Client: What is the target, and where does the binder sit?

Consultant: It is rubrerythrin from Bacteria candidate phyla. The site spans a helical stretch and a neighbouring loop. All structures and binding outcomes here come from prediction, not measurement.

Client: The target sequence is: MNIYRCTICGEASIAEKRPSDCPLCGAKKRYIKELEKVKGDDLFVVKKLSDESKKNLLLALNMETYNASFYKCASVNGDVETVKAVFKRLAKVAREHADIARKFLGLDPIILQEEECSLVSAENLQKAAVRCLEAVEFYKKAATEARESKISTFFKAMIDAEEEGGIVAKKMLNSGNQ

The starting 65-residue minibinder is: MEDDDDDGDDEGRQMILEIIRAELRNMLKELRKLINSTKNVEEVEKLFAINQIIPQLLRELKKLQ

Here is the predicted structure of the unmutated complex.
Amino acid sequence: MNIYRCTICGEASIAEKRPSDCPLCGAKKRYIKELEKVKGDDLFVVKKLSDESKKNLLLALNMETYNASFYKCASVNGDVETVKAVFKRLAKVAREHADIARKFLGLDPIILQEEECSLVSAENLQKAAVRCLEAVEFYKKAATEARESKISTFFKAMIDAEEEGGIVAKKMLNSGNQ
Amino acid sequence: MEDDDDDGDDEGRQMILEIIRAELRNMLKELRKLINSTKNVEEVEKLFAINQIIPQLLRELKKLQ
């Protein structure tokens, strides 16, 4: 048994081998390191954020907060229990993405908003796929604009995590159509 | 009002509370659009801080329902 740490969100995991993705934030295996190889207590410390990165972190925080609020609504409302369980996971992941962004900004924990969703799980999956696609496009642009290594790395990791979320939503939607 | 029916007064009060909550939700939608179209980082910070206050107001109003 080994101890691993996600270099994106800081979450530790105990496993026989390196996880394929971070169970908290969804960051890919390449961001997960053995605990003793992760140096420093400054995971979210950046000496000086550029105005562009500060703006993009605020936009990410806002987007992830809205998405987390929608996913939470979809996790308790809807007509298919297995889909609602997936939305519970998506809500947790989106909250963690928001928490990373606010930590880089030095802000207090976020407050989830009231967000509306459908009572039809398939409609929520369609909306989730669109939200994940929009997040991918945002993070791609934000990654190209970031000059700080830690910020660029975070935005790049989010591209992969949001792509995975979109794939999951589409797969579940296609399975329900069958 | 001449109507002493407590049910009638409560229904009117609940309707007003829902109208106020609906307007606050609409303000969140417009604030989201404004944040996304704002270029100045200091303005985005201020708009985001306002965006965090409105959910608190919605929660406090729900306690009155």
């Amino acid at each position: 048994m080994n101890i691993y740490r996600c270099t994106i969100c800081g979450e530790a995991s105990i496993a026989e081998k390196r996880p394929s993705d971070c169970p908290l934030c969804g960051a890919k295996k390449r961001y997960i390191k053995e605990l003793e190889k992760v140096k420093g207590d400054d995971l979210f410390v950046v000496k000086k954020l550029s105005d562009e990165s500060k703006k993009n972190l605020l936009l990410a925080l806002n987007m992830e907060t809205y998405n987390a609020s929608f996913y939470k609504c979809a996790s308790v409302n809807g007509d298919v229990e297995t889909v609602k369980a997936v939305f519970k996971r998506l809500a947790k992941v989106a909250r963690e993405h928001a928490d990373i962004a606010r930590k880089f900004l030095g802000l207090d924990p976020i407050i989830l908003q009231e967000e509306e969703c459908s009572l039809v799980s398939a409609e929520n999956l369609q909306k989730a796929a669109v939200r994940c696609l929009e997040a991918v496009e945002f993070y791609k642009k934000a990654a190209t604009e970031a000059r700080e290594s830690k910020i660029s790395t975070f935005f790049k990791a989010m591209i992969d995590a949001e792509e995975e979320g979109g794939i999951v939503a589409k797969k579940m939607l296609n399975s329900g159509n069958q | 009002m001449e109507d002493d029916d407590d049910d009638g007064d409560d229904e009117g009060r609940q309707m007003i509370l829902e109208i106020i909550r609906a307007e606050l939700r609409n303000m969140l939608k417009e604030l989201r659009k404004l944040i996304n179209s704002t270029k100045n980082v200091e303005e985005v910070e201020k708009l985001f801080a306002i965006n965090q206050i409105i959910p608190q107001l919605l929660r406090e109003l729900k306690k009155l329902q």

Does combining R25N, E45I and Q52I in the binder weaken the interaction?

Consultant: Yes, the predicted interaction is far weaker. The design gives up salt bridges from R25 to target E114 and from E45 to target K54, plus Q52's hydrogen bond to the target I111 backbone. It has no reliable pose, and no single replacement can be blamed.

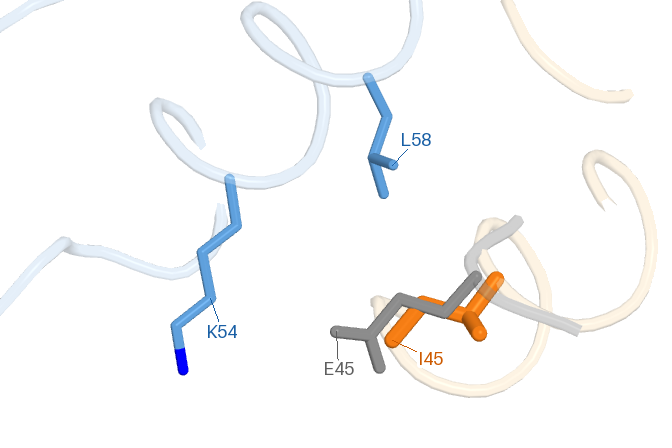
E45I beside target K54 and L58, with the old side chain gray, the new one orange and target residues blue. In every panel, a dashed line is a polar contact in that particular model; some don't hold up in repeat predictions, and the text doesn't count them.

Client: Does N51Y weaken or strengthen the association?

Consultant: The prediction is that it weakens it. N51 hydrogen-bonds to target N62, and a bulky ring may not fit there, though the modelled placement is too uncertain to tell.

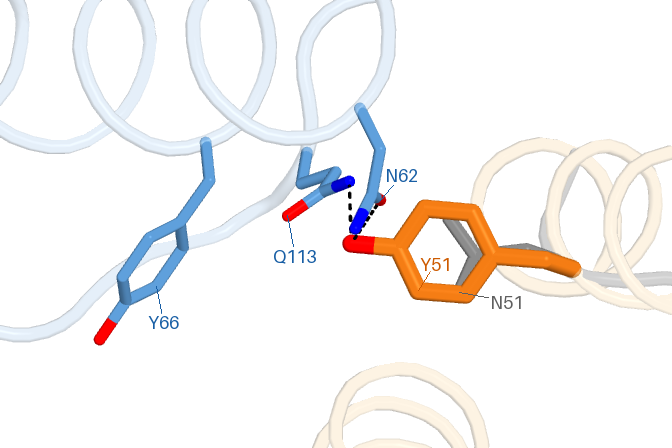
N51Y with target N62, Y66 and Q113.

Client: Do R21Q, R25E and F48E make this a better binder?

Consultant: No, a far worse one by prediction, with no dependable pose. Both arginines form salt bridges with target E114, and F48 rests against target L58, L61 and N62. Removing the positive charges and putting acids near a glutamate and leucines could all contribute.

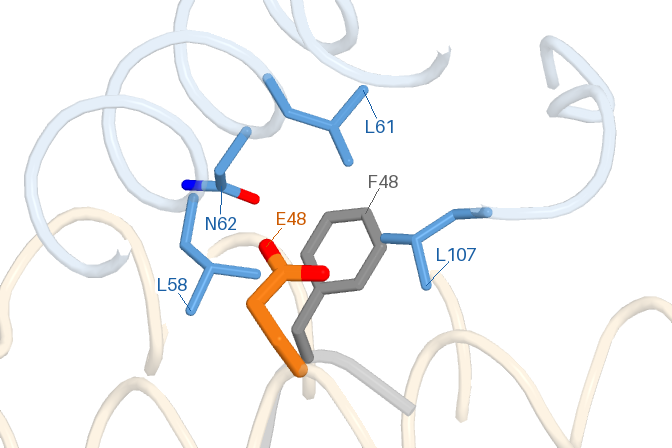
F48E among target L58, L61, N62 and L107.

Client: Rate F48L alone.

Consultant: Harmful, the prediction suggests, and the binder's position is again unclear. Leucine stays hydrophobic, so the patch around target L58 and L61 probably needs the ring's size or shape. The starting sequence remains the running best.

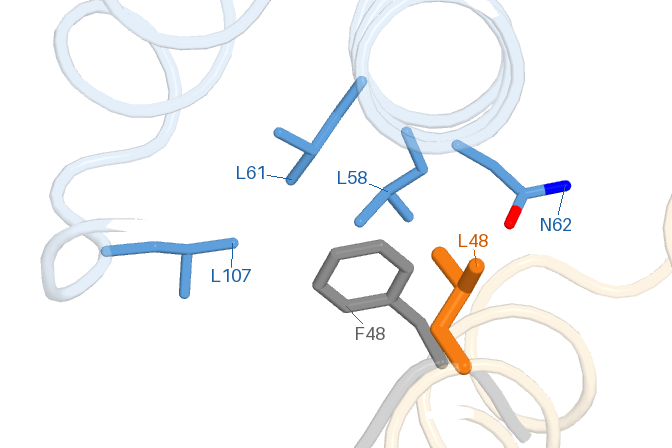
F48L among target L58, L61, N62 and L107.

Client: Explain what R32F with P55A does to binding.

Consultant: The pair greatly enhances predicted binding and becomes the running best. R32 pairs with target E115 and touches Y66, but lies near the like-charged target R131. F32 lies against target N62 and Y66 without that possible repulsion. Where P55 meets target Q113, A55 meets I111, and binder N51 switches its hydrogen bond from target N62 to Q113. Either replacement could be responsible.

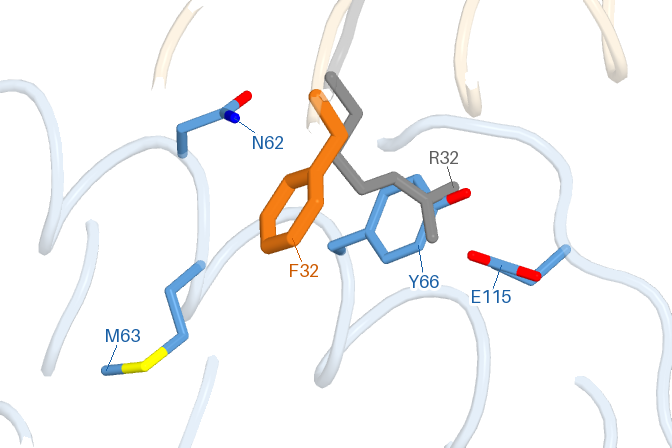
R32F near target N62, M63, Y66 and E115.

Client: Does adding R21E, R25H and Q56E weaken the interaction?

Consultant: Yes, it is computed to be weaker. E21 puts a negative charge beside target E114 in place of a salt bridge. H25 hydrogen-bonds to E114 but loses arginine's salt bridges to target E114 and E116. Position 56 touches target I111 either way, so lost charge pairing is the likelier cause.

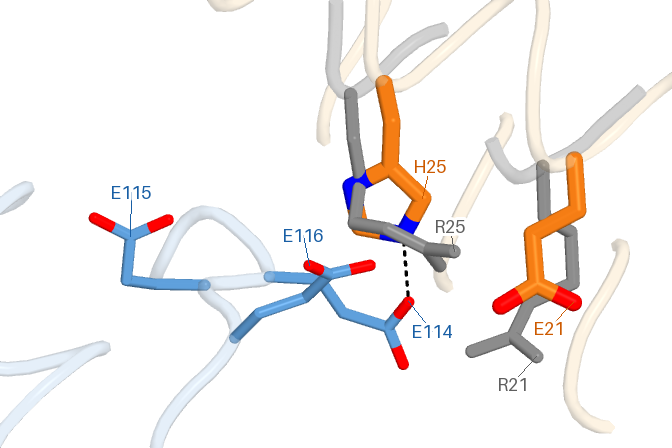
R25H and R21E near target E114, E115 and E116.

Client: Does K62R weaken or strengthen the association?

Consultant: Neither, as modelled. K62 only grazes target E114, while arginine forms a salt bridge with it. Perhaps that adds little because binder R21 and R25 already engage this glutamate. The running best stands.

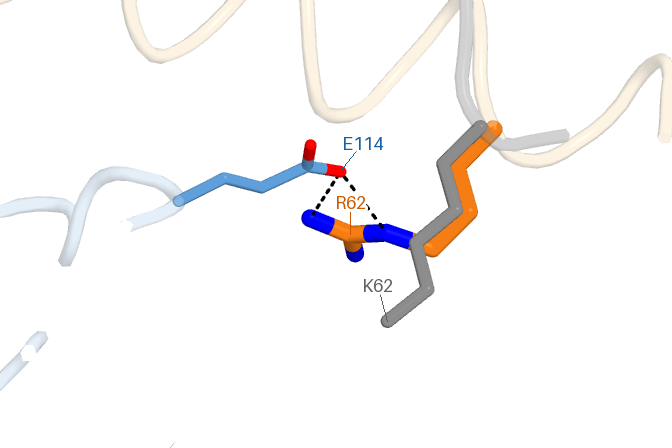
K62R beside target E114.

Client: Do I35M and N36L make it a better binder?

Consultant: No, it is predicted to be much the same, and neither is kept. Both go from brushing target L59 to sitting against it, and L36 makes a backbone hydrogen bond with target K55. Binder F48 trades target N62 for L58, but the rearrangement brings no clear gain.

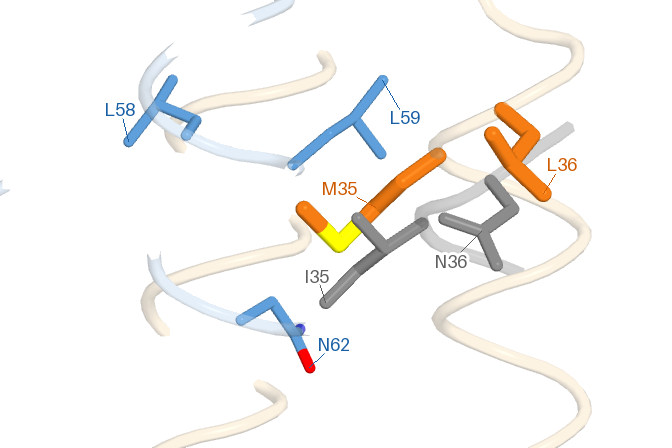
I35M and N36L near target L58, L59 and N62.

Client: Rate R21K, R25Y and V41A together.

Consultant: Harmful, going by the prediction. K21 is still positive but fails to hold target E114. Y25 swaps salt bridges for hydrogen bonds to target E115 and the E116 backbone. A41 keeps target K55 but loses D51 and K54. Arginine's reach may matter, though these effects cannot be separated.

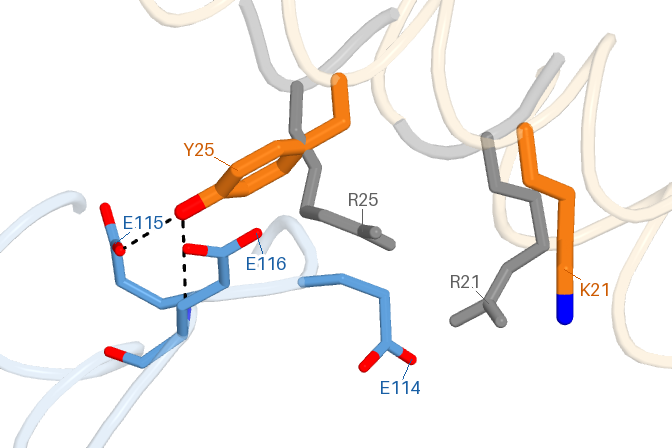
R25Y and R21K near target E114, E115 and E116.

Client: Explain what F32L does.

Consultant: It severely impairs predicted binding. Leucine still touches target Y66 but no longer N62, and new polar contacts elsewhere do not compensate. This isolates position 32 and suggests that a broad ring covering both residues is what suits it.

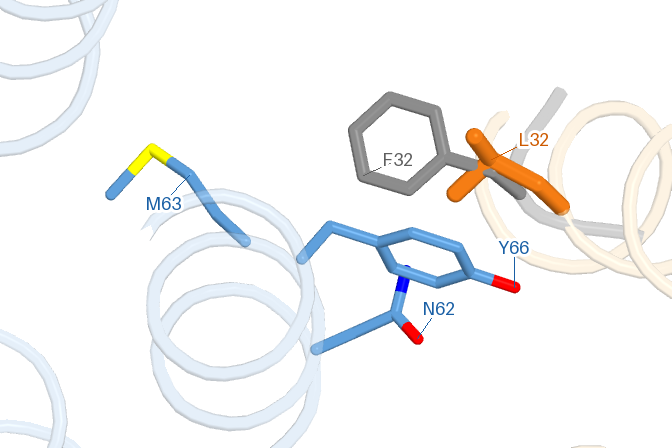
F32L near target N62, M63 and Y66.

Client: Does N36Q weaken the interaction?

Consultant: No, the modelled interaction is essentially unaffected, so the running best stays. N36 hardly reaches target L59, whereas the longer glutamine leans on it and hydrogen-bonds to target N62. Binder T38 loses its backbone hydrogen bond to target K55, possibly offsetting that.

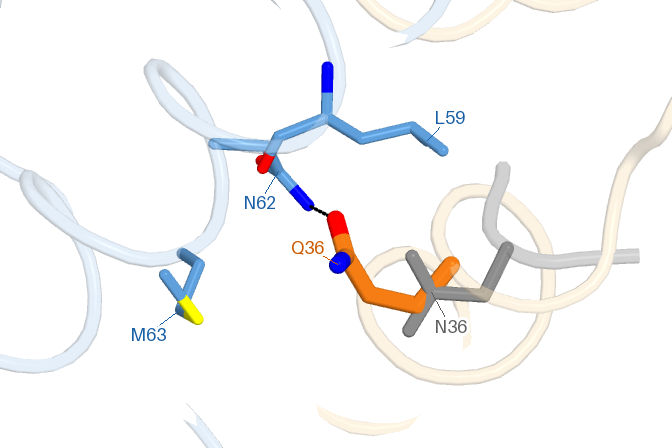
N36Q near target L59, N62 and M63.

Client: Does V44M weaken or strengthen the association?

Consultant: It strengthens the predicted association, and this design becomes the running best. Valine touches only target L58, while methionine spreads across K55, L58 and L59. Its long, flexible side chain probably fills this largely nonpolar surface better. Binder I35 and N36 also gain contact with target N62, although E45 loses its salt bridge to target K54.

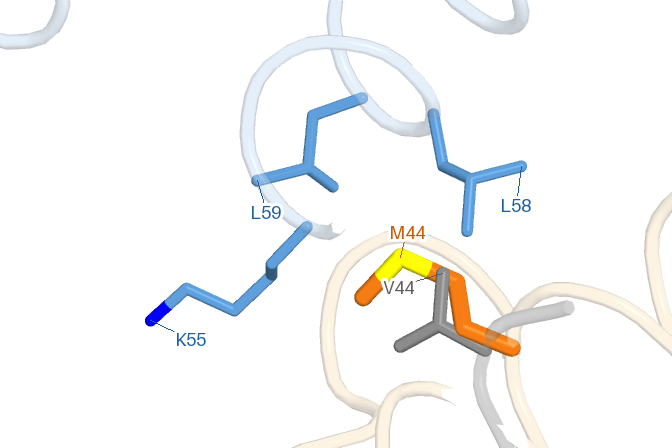
V44M against target K55, L58 and L59.

Client: Do N51K, I53A and R59K make it a better binder?

Consultant: No, it is no different in the prediction, and they are set aside. K51 hydrogen-bonds to target N62 as well as Q113, but K59 loses arginine's contact with target I111. Position 53 has no lasting target contact either way. A gain and a loss may cancel.

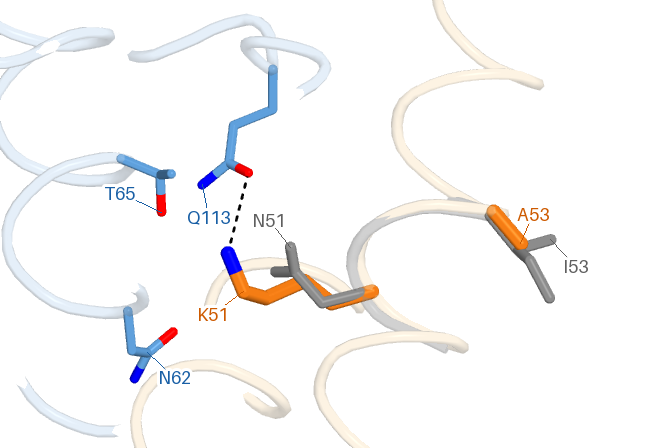
N51K and I53A with target N62, T65 and Q113.

Client: Rate L28Q with Q52W.

Consultant: Very harmful, by prediction, and no trustworthy pose emerges. L28 rests on target Q113, while Q52 lies along target I110 and I111 and hydrogen-bonds to the I111 backbone. Tryptophan may crowd that loop and break the bond, but making position 28 polar could also hurt.

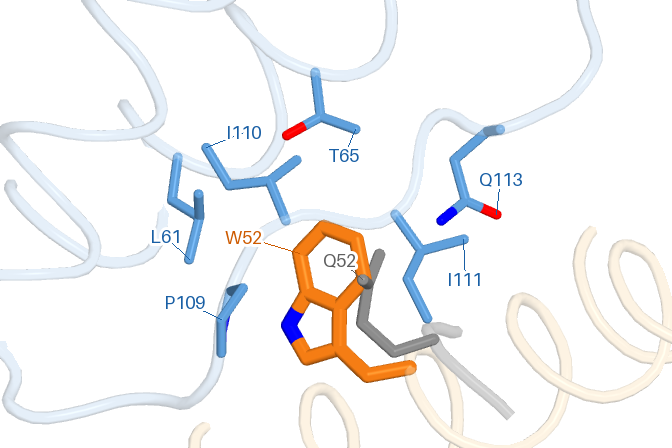
Q52W near target L61, T65, P109, I110, I111 and Q113.

Client: Explain what L28V, V41P and N51K do together.

Consultant: They enhance predicted binding and all enter the running best. V28 keeps the contact with target Q113. P41 retains target D51 and K54 but leaves K55, and proline may suit the start of the binder's second helix. K51 again links target N62 and Q113. Since it appeared in a neutral design too, credit stays with the combination.

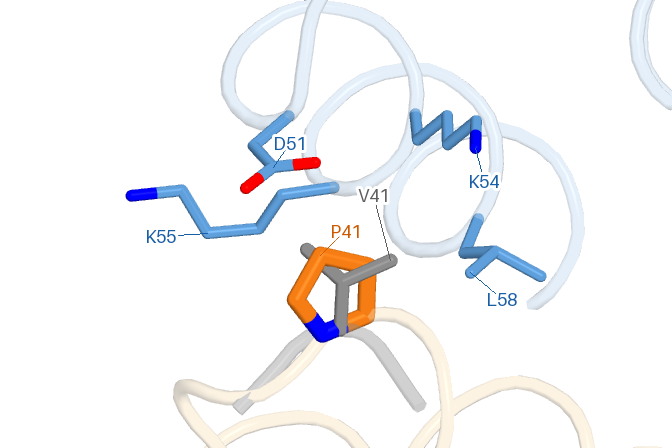
V41P near target D51, K54, K55 and L58.

Client: Do P41A and Q56I weaken the interaction?

Consultant: No, the computed interaction hardly changes, and neither is adopted. Alanine loses proline's packing on target D51 and K54, only skimming the helix, while I56 meets target I111 as glutamine does. Proline therefore seems dispensable, unless isoleucine masks its loss.

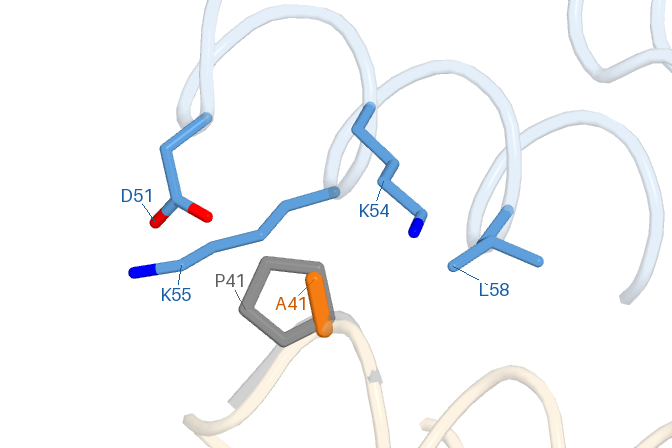
P41A near target D51, K54, K55 and L58.

Client: Does binder L58V weaken or strengthen the association?

Consultant: It is predicted to do neither. The shorter valine still touches target E114, suggesting some tolerance of size here. The running best keeps leucine.

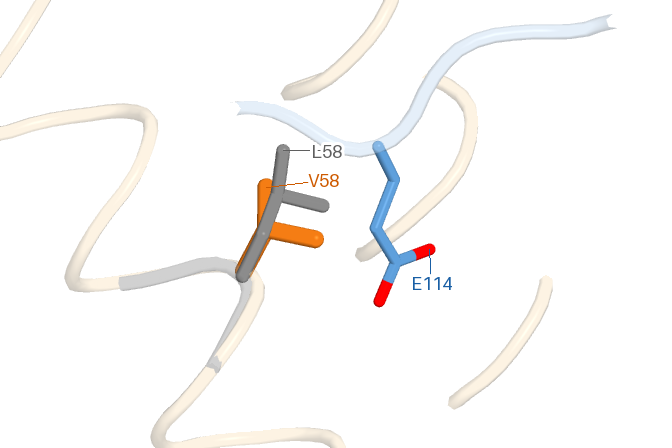
Binder L58V beside target E114.

Client: Do M1N, L58I and R59K make it a better binder?

Consultant: No, predicted binding is about the same, so none is carried forward. Position 1 has no stable target contact before or after, I58 meets target E114 like leucine, and K59 largely withdraws from target I111. These positions appear forgiving.

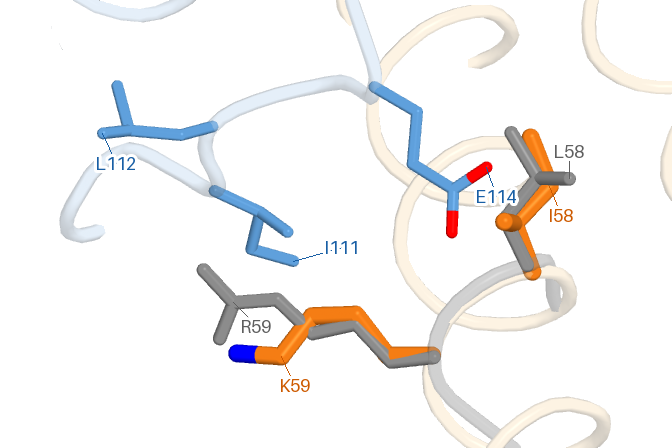
R59K and L58I near target I111, L112 and E114.

Client: Which design is best overall?

Consultant: The one carrying L28V, R32F, V41P, V44M, N51K and P55A. It is predicted to bind far better than the start, with a confidently modelled interface.

Its sequence is: MEDDDDDGDDEGRQMILEIIRAELRNMVKELFKLINSTKNPEEMEKLFAIKQIIAQLLRELKKLQ

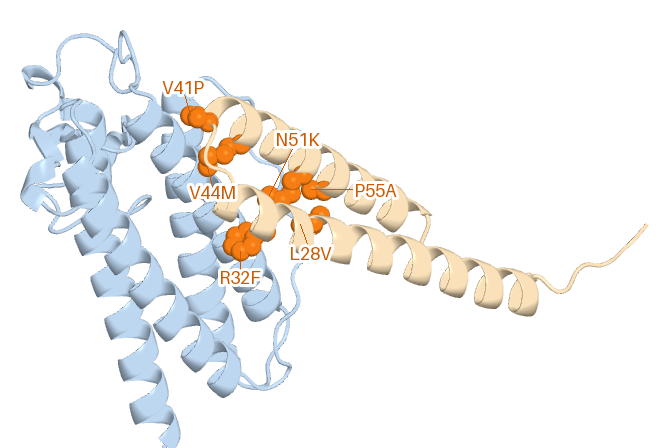
The final complex, with the target pale blue, the binder pale orange and side chains that differ from the start as orange spheres.

Client: What does this target want from a binder?

Consultant: The predictions favor broad hydrophobic side chains against its helical stretch: binder F32 on target N62 and Y66, F48 on target L61, N62 and the loop's I110, and M44 across target K55, L58 and L59. Single replacements support each of these.

Less directly, they favor arginines at binder 21 and 25 facing target E114, Q52 bonding to the target I111 backbone, a slender hydrogen-bond donor at 51 reaching target N62 and Q113, and a small residue at 55 against the loop. Binder positions 35, 36, 56, 58, 59 and 62 look more tolerant, and extra contacts alone do not assure a predicted gain.

They argue against leucine in place of either phenylalanine, tyrosine at 51 and, on evidence from combined replacements only, a bulky ring at 52 or acidic side chains facing target E114.